Mutating a minibinder against a TerB family protein

The starting design was an 85-residue helical minibinder that leaned two helices against its target, a TerB family tellurite resistance protein from Electrothrix (possibly just one domain of it).

Target sequence: MTESKELSRKEAVERLKRFGITGEKVYLIDLILLIEMIWADGQAQPGELKVLENYLEKHVDRVNKRAGCLVLQLQDARDFVKPYINQRPNPDSIKSLRELVKPISFSSESGVTEKLKNELLHVVIDVGASSVTEYPYDLDERFNTEEKQCLFNIMGALS

Starting binder: MSFKEELIEAVRNGGDIEEVLKKYAKSDSFLFDFYKAVKDMTKEEIKKVLKALVKLAKEVKKDDGKAYDNVKKAIDILGIGYKSN

Structure prediction before any mutation:
């Protein structure tokens, strides 16, 4: 068995139990990628936290729409991220969680899955590029080395 | 021919890089396909792609928000910025 072999969704959900992530919280695993980007350079900046906060409602609405019923409330998402933004997660733990996102949330090959991955990547990029810059004509460098590596790690994990 | 193949061919053979990017910029998988295409390019090839992306961003800014968002994010993936005037 190699790291390139994908875990089943069932195996990935079982591994999440070791992190205390069970039940409806499994639907929040995508947010781990935003948290990883927030801490990529060792500091959680207010702009990054703002991007995360703005995304929580959109994510909850998407999960509920796909489920066809109310499985999450916005407060569930806020409670989920709070310990991760209050204290930098253990790097090995966040790496392990990153590898579980695809098998849990994006396991089927479909146009809907590809659209959702693309949308998540947009938000991950927004977190990393939330520093003050004007766009579209006068671009400043928007990523430091740590954030660039983090983005490539996330894109690799979701590919 | 895939986006990756078309983009690489245009970059390496003097093709119309902007036209290839424009063709795929609305695609729901654009950013991951773009990443796969550019991750193995040389710095000189990336400069050509960046020039085309900047030109395309200006072209689609007014009329195509989805393409504009994708193109802006592709520029960010390249990690290249320039200073404000």
């Amino acid at each position: 068995m190699t790291e390139s072999k994908e875990l089943s969704r069932k195996e990935a959900v079982e591994r999440l139990k070791r992190f205390g992530i069970t039940g409806e919280k499994v639907y929040l695993i995508d947010l781990i990628l935003l948290i990883e980007m927030i801490w990529a350079d060792g500091q959680a900046q207010p702009g990054e936290l703002k991007v995360l906060e703005n995304y929580l409602e959109k994510h909850v609405d998407r999960v509920n729409k796909r489920a066809g019923c109310l499985v999450l409330q916005l407060q569930d998402a806020r409670d989920f991220v709070k310990p991760y933004i209050n204290q930098r997660p253990n790097p090995d733990s966040i790496k392990s969680l990153r590898e579980l996102v695809k098998p849990i949330s994006f396991s089927s090959e479909s146009g809907v899955t590809e659209k959702l991955k693309n949308e998540l990547l947009h938000v991950v990029i927004d977190v990393g590029a939330s520093s003050v810059t004007e766009y579209p004509y006068d671009l400043d460098e928007r990523f430091n080395t740590e954030e660039k590596q983090c983005l490539f790690n996330i894109m690799g994990a979701l590919s | 021919m895939s986006f990756k193949e078309e983009l690489i061919e245009a970059v390496r053979n003097g093709g119309d890089i902007e036209e290839v990017l424009k063709k795929y910029a609305k695609s729901d998988s654009f950013l991951f396909d773009f990443y796969k295409a550019v991750k193995d390019m040389t710095k000189e090839e990336i400069k050509k792609v960046l020039k085309a992306l900047v030109k395309l961003a200006k072209e689609v800014k007014k009329d195509d928000g989805k393409a504009y968002d994708n193109v802006k994010k592709a520029i960010d993936i390249l990690g290249i910025g320039y200073k404000s005037n």

Residues numbered up to 85 below are the binder's, and those above 110 are the target's. In helix 3, L31, F32 and Y35 covered a largely hydrophobic patch including L121, F152, M155 and L158. In helix 5, I75 and I77 added nonpolar contacts, while K73 and D76 formed salt bridges with D126 and R142. All structures and effects here were computed, with nothing measured in a lab.

The first design combined F32H and K83T. F32 had rested against K117, L121, M155 and L158, while K83 grazed D140. The predicted effect was negative, and the binder could not be placed reliably. Histidine is smaller and more polar than phenylalanine and probably suited that greasy patch poorly, though K83T may have contributed.

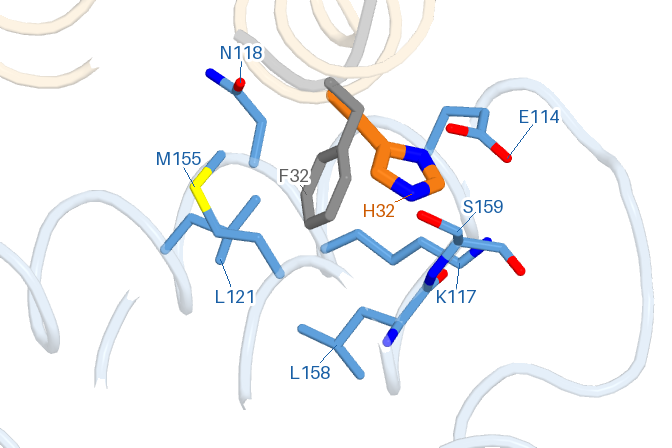
F32H near L121, M155 and L158, with the old side chain gray, the new one orange and target residues blue. Each close-up shows one of several predicted models, with close polar atoms joined by dashes; the discussion ignores those that don't recur across predictions.

F32D changed the same ring, alongside S84H at a position with no steady contact. This was expected to be a weaker binder. Again no dependable pose emerged, plausibly because burying a carboxylate among leucines and methionine is costly.

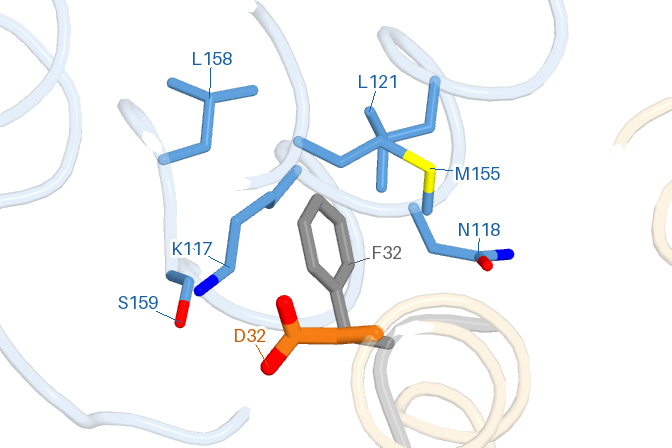
F32D with K117, L121, M155 and L158.

G81I, made alone, replaced a helix 5 glycine that had no consistent contact. It was predicted to stabilize the complex and was carried forward. I81 made no regular contact either, but I80 now reached F152 and K73 hydrogen-bonded to H122, while D76 left I125. Replacing a flexible glycine may have firmed up the helix.

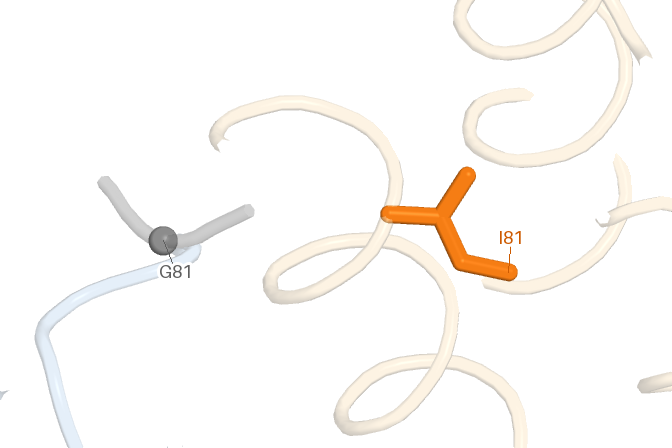
G81I, with the old binder laid onto the new pose and no target residue close enough to draw.

Next came Y35L and K72D. In the best design so far, Y35 lay against M155, and K72 brushed Y135 and R142. The predicted effect was strongly negative, with no trustworthy pose. Losing the aromatic ring or reversing the charge could each have been responsible.

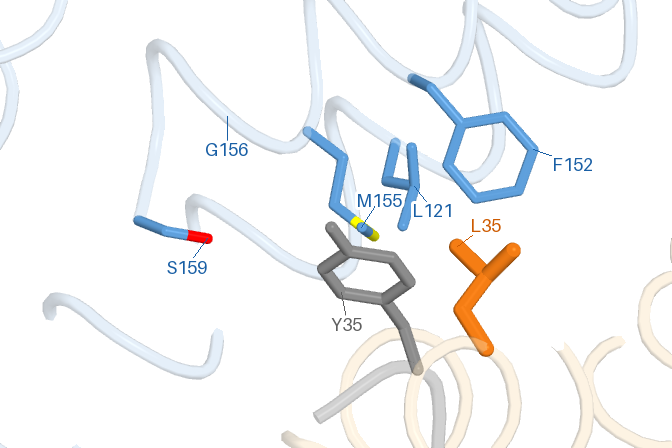
Y35L near F152, M155 and S159.

D28E was paired with K36P. D28 had a salt bridge to K115 and a backbone hydrogen bond to N118, and K36 had a salt bridge to E114. The pair was predicted to destabilize the complex severely, leaving the binder's position uncertain. Proline was the likelier cause, since it removes a charge and tends to disrupt helices.

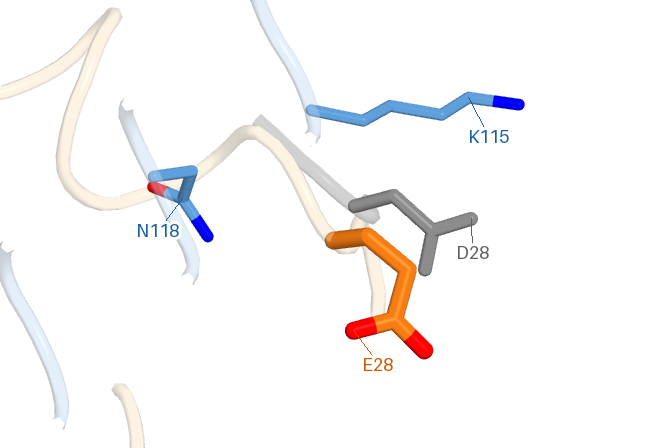
D28E beside K115 and N118, with the variant laid onto the earlier pose.

K72D returned with I80Q, changing the lysine near Y135 and an isoleucine nestled against K148, L151 and F152. A much weaker binder was expected, and no clear arrangement was found. The shared K72D came under suspicion, although glutamine may also have fitted the nonpolar site poorly.

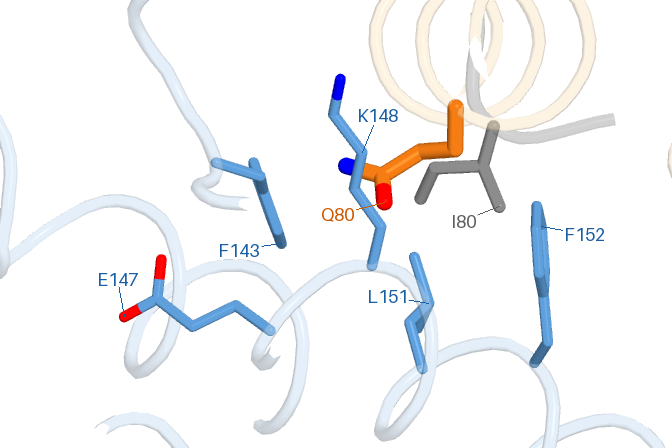
I80Q among K148, L151 and F152.

I80L then probed the same site alone. Its predicted effect was negative. Leucine kept all three neighbors, but L31 and F32 both lost L121, suggesting that a different shape here shifted the binder's other contact helix.

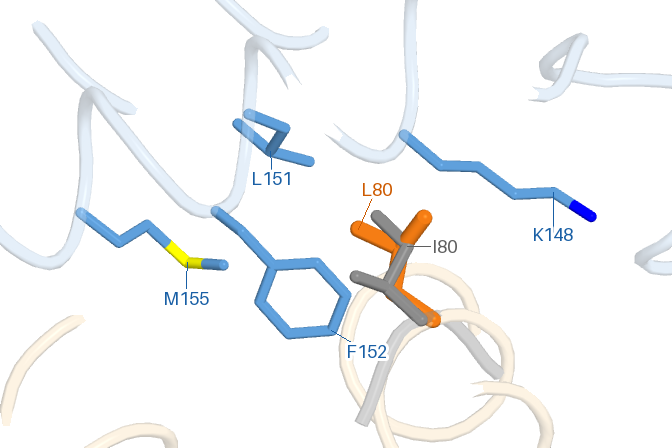
I80L with K148, L151, F152 and M155.

Another design combined Y35D, D76E and I80L. Besides the contacts of Y35 with M155 and I80 with F152, this involved D76, which paired with R142 and touched F143. It was predicted to destabilize the complex greatly and gave no reliable pose. The drop exceeded that of I80L alone, so a new charge beside M155 or a longer acid at 76 probably added harm.

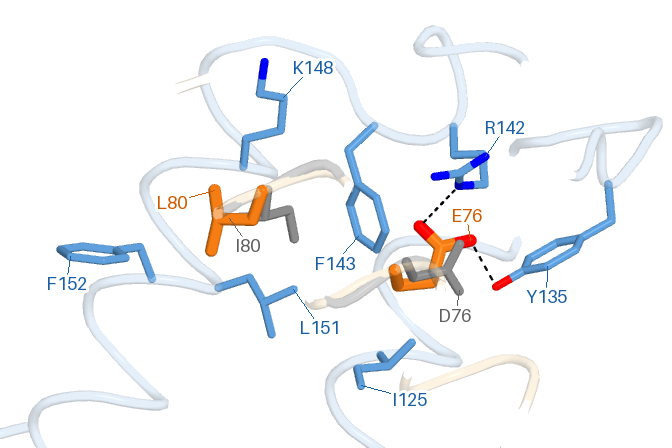
D76E and I80L with R142, F143, L151 and F152.

S29I and F30L, at positions that only skimmed N118, were tried with I80R in the site by L151 and F152. The result was expected to be a weaker binder. I29 and L30 stayed peripheral. R80 hydrogen-bonded to Q149 but lost L151, and K83 gained a salt bridge to D140. The new polar contacts may not have repaid the lost packing.

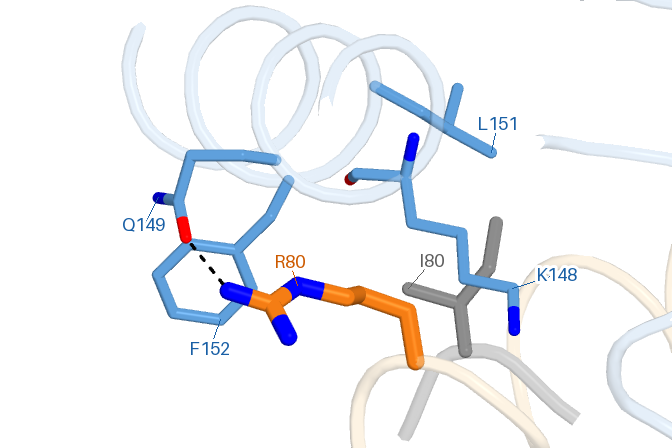
I80R with K148, Q149, L151 and F152.

D28P changed the loop aspartate that paired with K115. The predicted effect was neutral, and it was not kept. Proline still touched K115 and preserved the backbone bond to N118, so the salt bridge appeared dispensable.

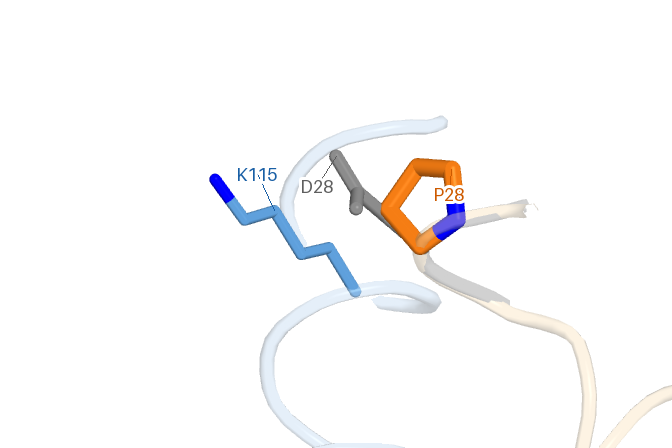
D28P beside K115.

F32W was combined with I77V. F32 then contacted K117, L121, L158 and S159, and I77 contacted I125 and M155. The predicted effect was strongly positive, and both were kept. W32 retained those neighbors, added packing against N118 and hydrogen-bonded to E114. V77 touched only M155, while V54 reached Y137 and Y82 reached L139. Tryptophan's broad ring and NH donor offered a plausible explanation, though the two mutations were never separated.

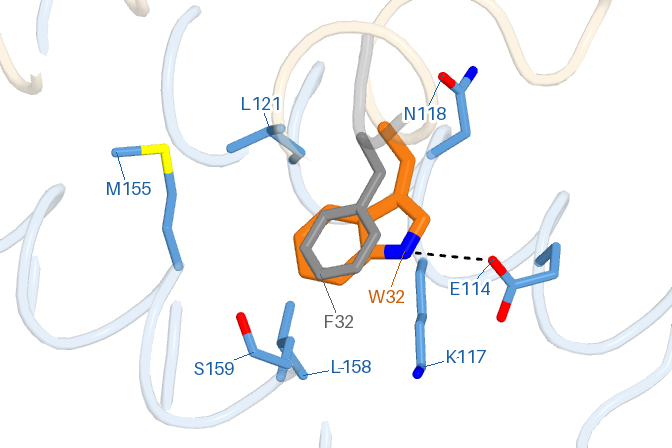
F32W with E114, K117, N118, L121 and L158.

The next design carried K61F, N70T and K73R. K61 had skimmed Y137, N70 and K73 had both hydrogen-bonded to H122, and K73 also touched I125 and paired with D126. This was expected to be a far weaker binder. R73 kept the salt bridge and F61 found no steady partner, but positions 69, 70 and 73 all lost their hydrogen bonds to H122. That network probably mattered.

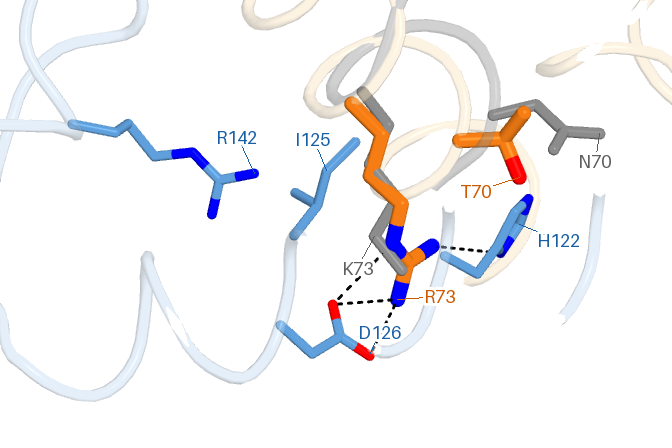
K73R and N70T with H122, I125 and D126.

V54K and K72L altered residues lying against Y137 and Y135, respectively. Together they were predicted to stabilize the complex, and both were retained. L72 stayed on Y135 without the earlier backbone hydrogen bond, K54 only grazed Y137 and D138, and D69 lost its bond to H122. These contacts did not explain the gain, although leucine suits an aromatic neighbor.

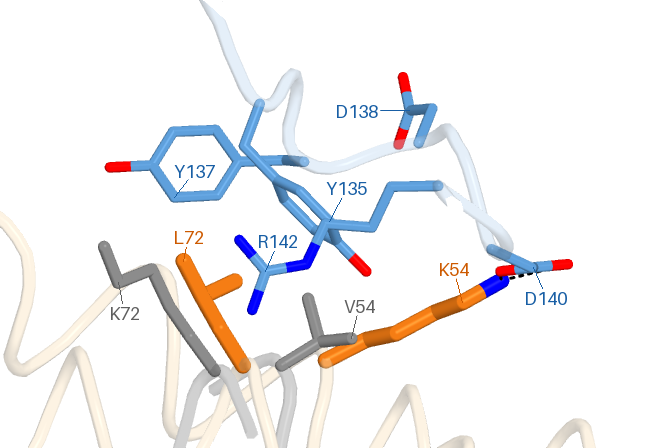
K72L and V54K with Y135, Y137 and D138.

K73R was tried with K83E. K73 still held H122, I125 and D126, while K83 sat near the like-charged K148. The predicted stability was essentially unchanged, so neither was adopted. R73 reproduced lysine's contacts, pointing toward N70T or K61F as the earlier problem. E83 paired with K148 but lay near D140, perhaps trading one repulsion for another.

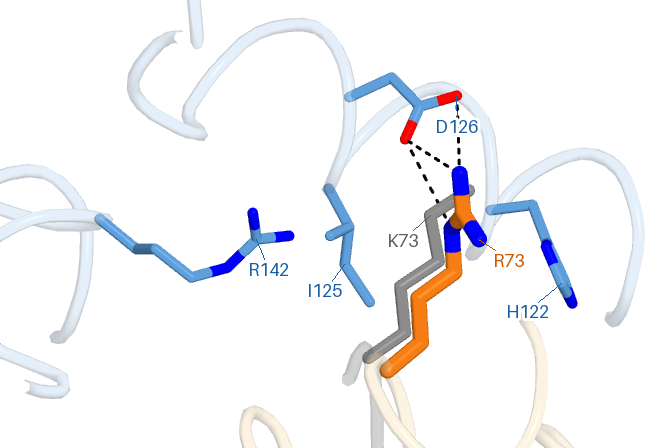
K73R with H122, I125 and D126.

S29T, I80T and S84M came together. S29 had brushed N118, I80 touched K148, L151, F152 and M155, and S84 touched F152. A stronger binder was expected, and all three were carried forward. T29 settled against E114 and K115, T80 kept all four neighbors, and M84 spread across K148, Q149 and F152. Threonine is beta-branched like isoleucine, which may have preserved the fit while methionine added coverage, but no single mutation could be credited.

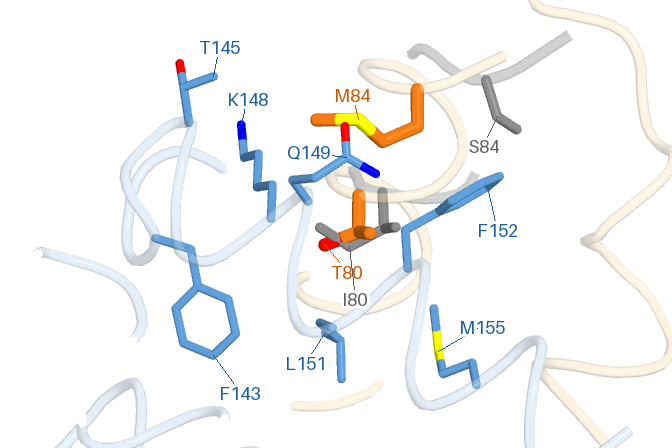
I80T and S84M with K148, Q149, L151, F152 and M155.

D28E, F30M and K73R changed the partner of K115, a residue at the fringe of N118, and the partner of D126. The predicted effect was negligible, and they were dropped. All three kept their predecessors' contacts. The tolerance of E28 also supported blaming K36P for the earlier collapse.

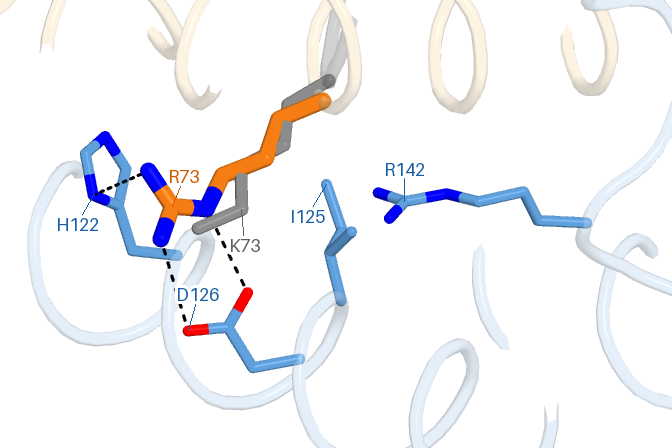
K73R beside H122, I125 and D126.

The best design overall carried S29T, F32W, V54K, K72L, I77V, I80T, G81I and S84M. It had a confidently modelled interface and was expected to be a much stronger binder than the start.

Final binder: MSFKEELIEAVRNGGDIEEVLKKYAKSDTFLWDFYKAVKDMTKEEIKKVLKALKKLAKEVKKDDGKAYDNVLKAIDVLGTIYKMN

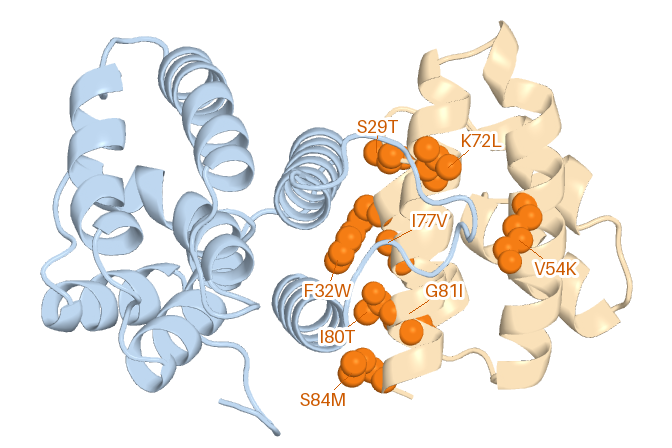
The final complex, with the target pale blue, the binder pale orange and the mutated side chains as orange spheres.

For this target, the predictions favored a large aromatic at 32, ideally tryptophan reaching E114 and L158, supported by L31 near L121 and Y35 on M155. In helix 5, they favored keeping N70 on H122, lysine or arginine at 73 for D126, and D76 for R142. The best combinations had leucine at 72, beta-branched residues at 77 and 80, isoleucine replacing glycine at 81, and methionine at 84 over F152. Position 28 was forgiving. They disfavored leucine at 80 and, with less certainty because these came in combinations, small polar residues at 32, losing the ring at 35, proline at 36, aspartate at 72 and long polar side chains at 80.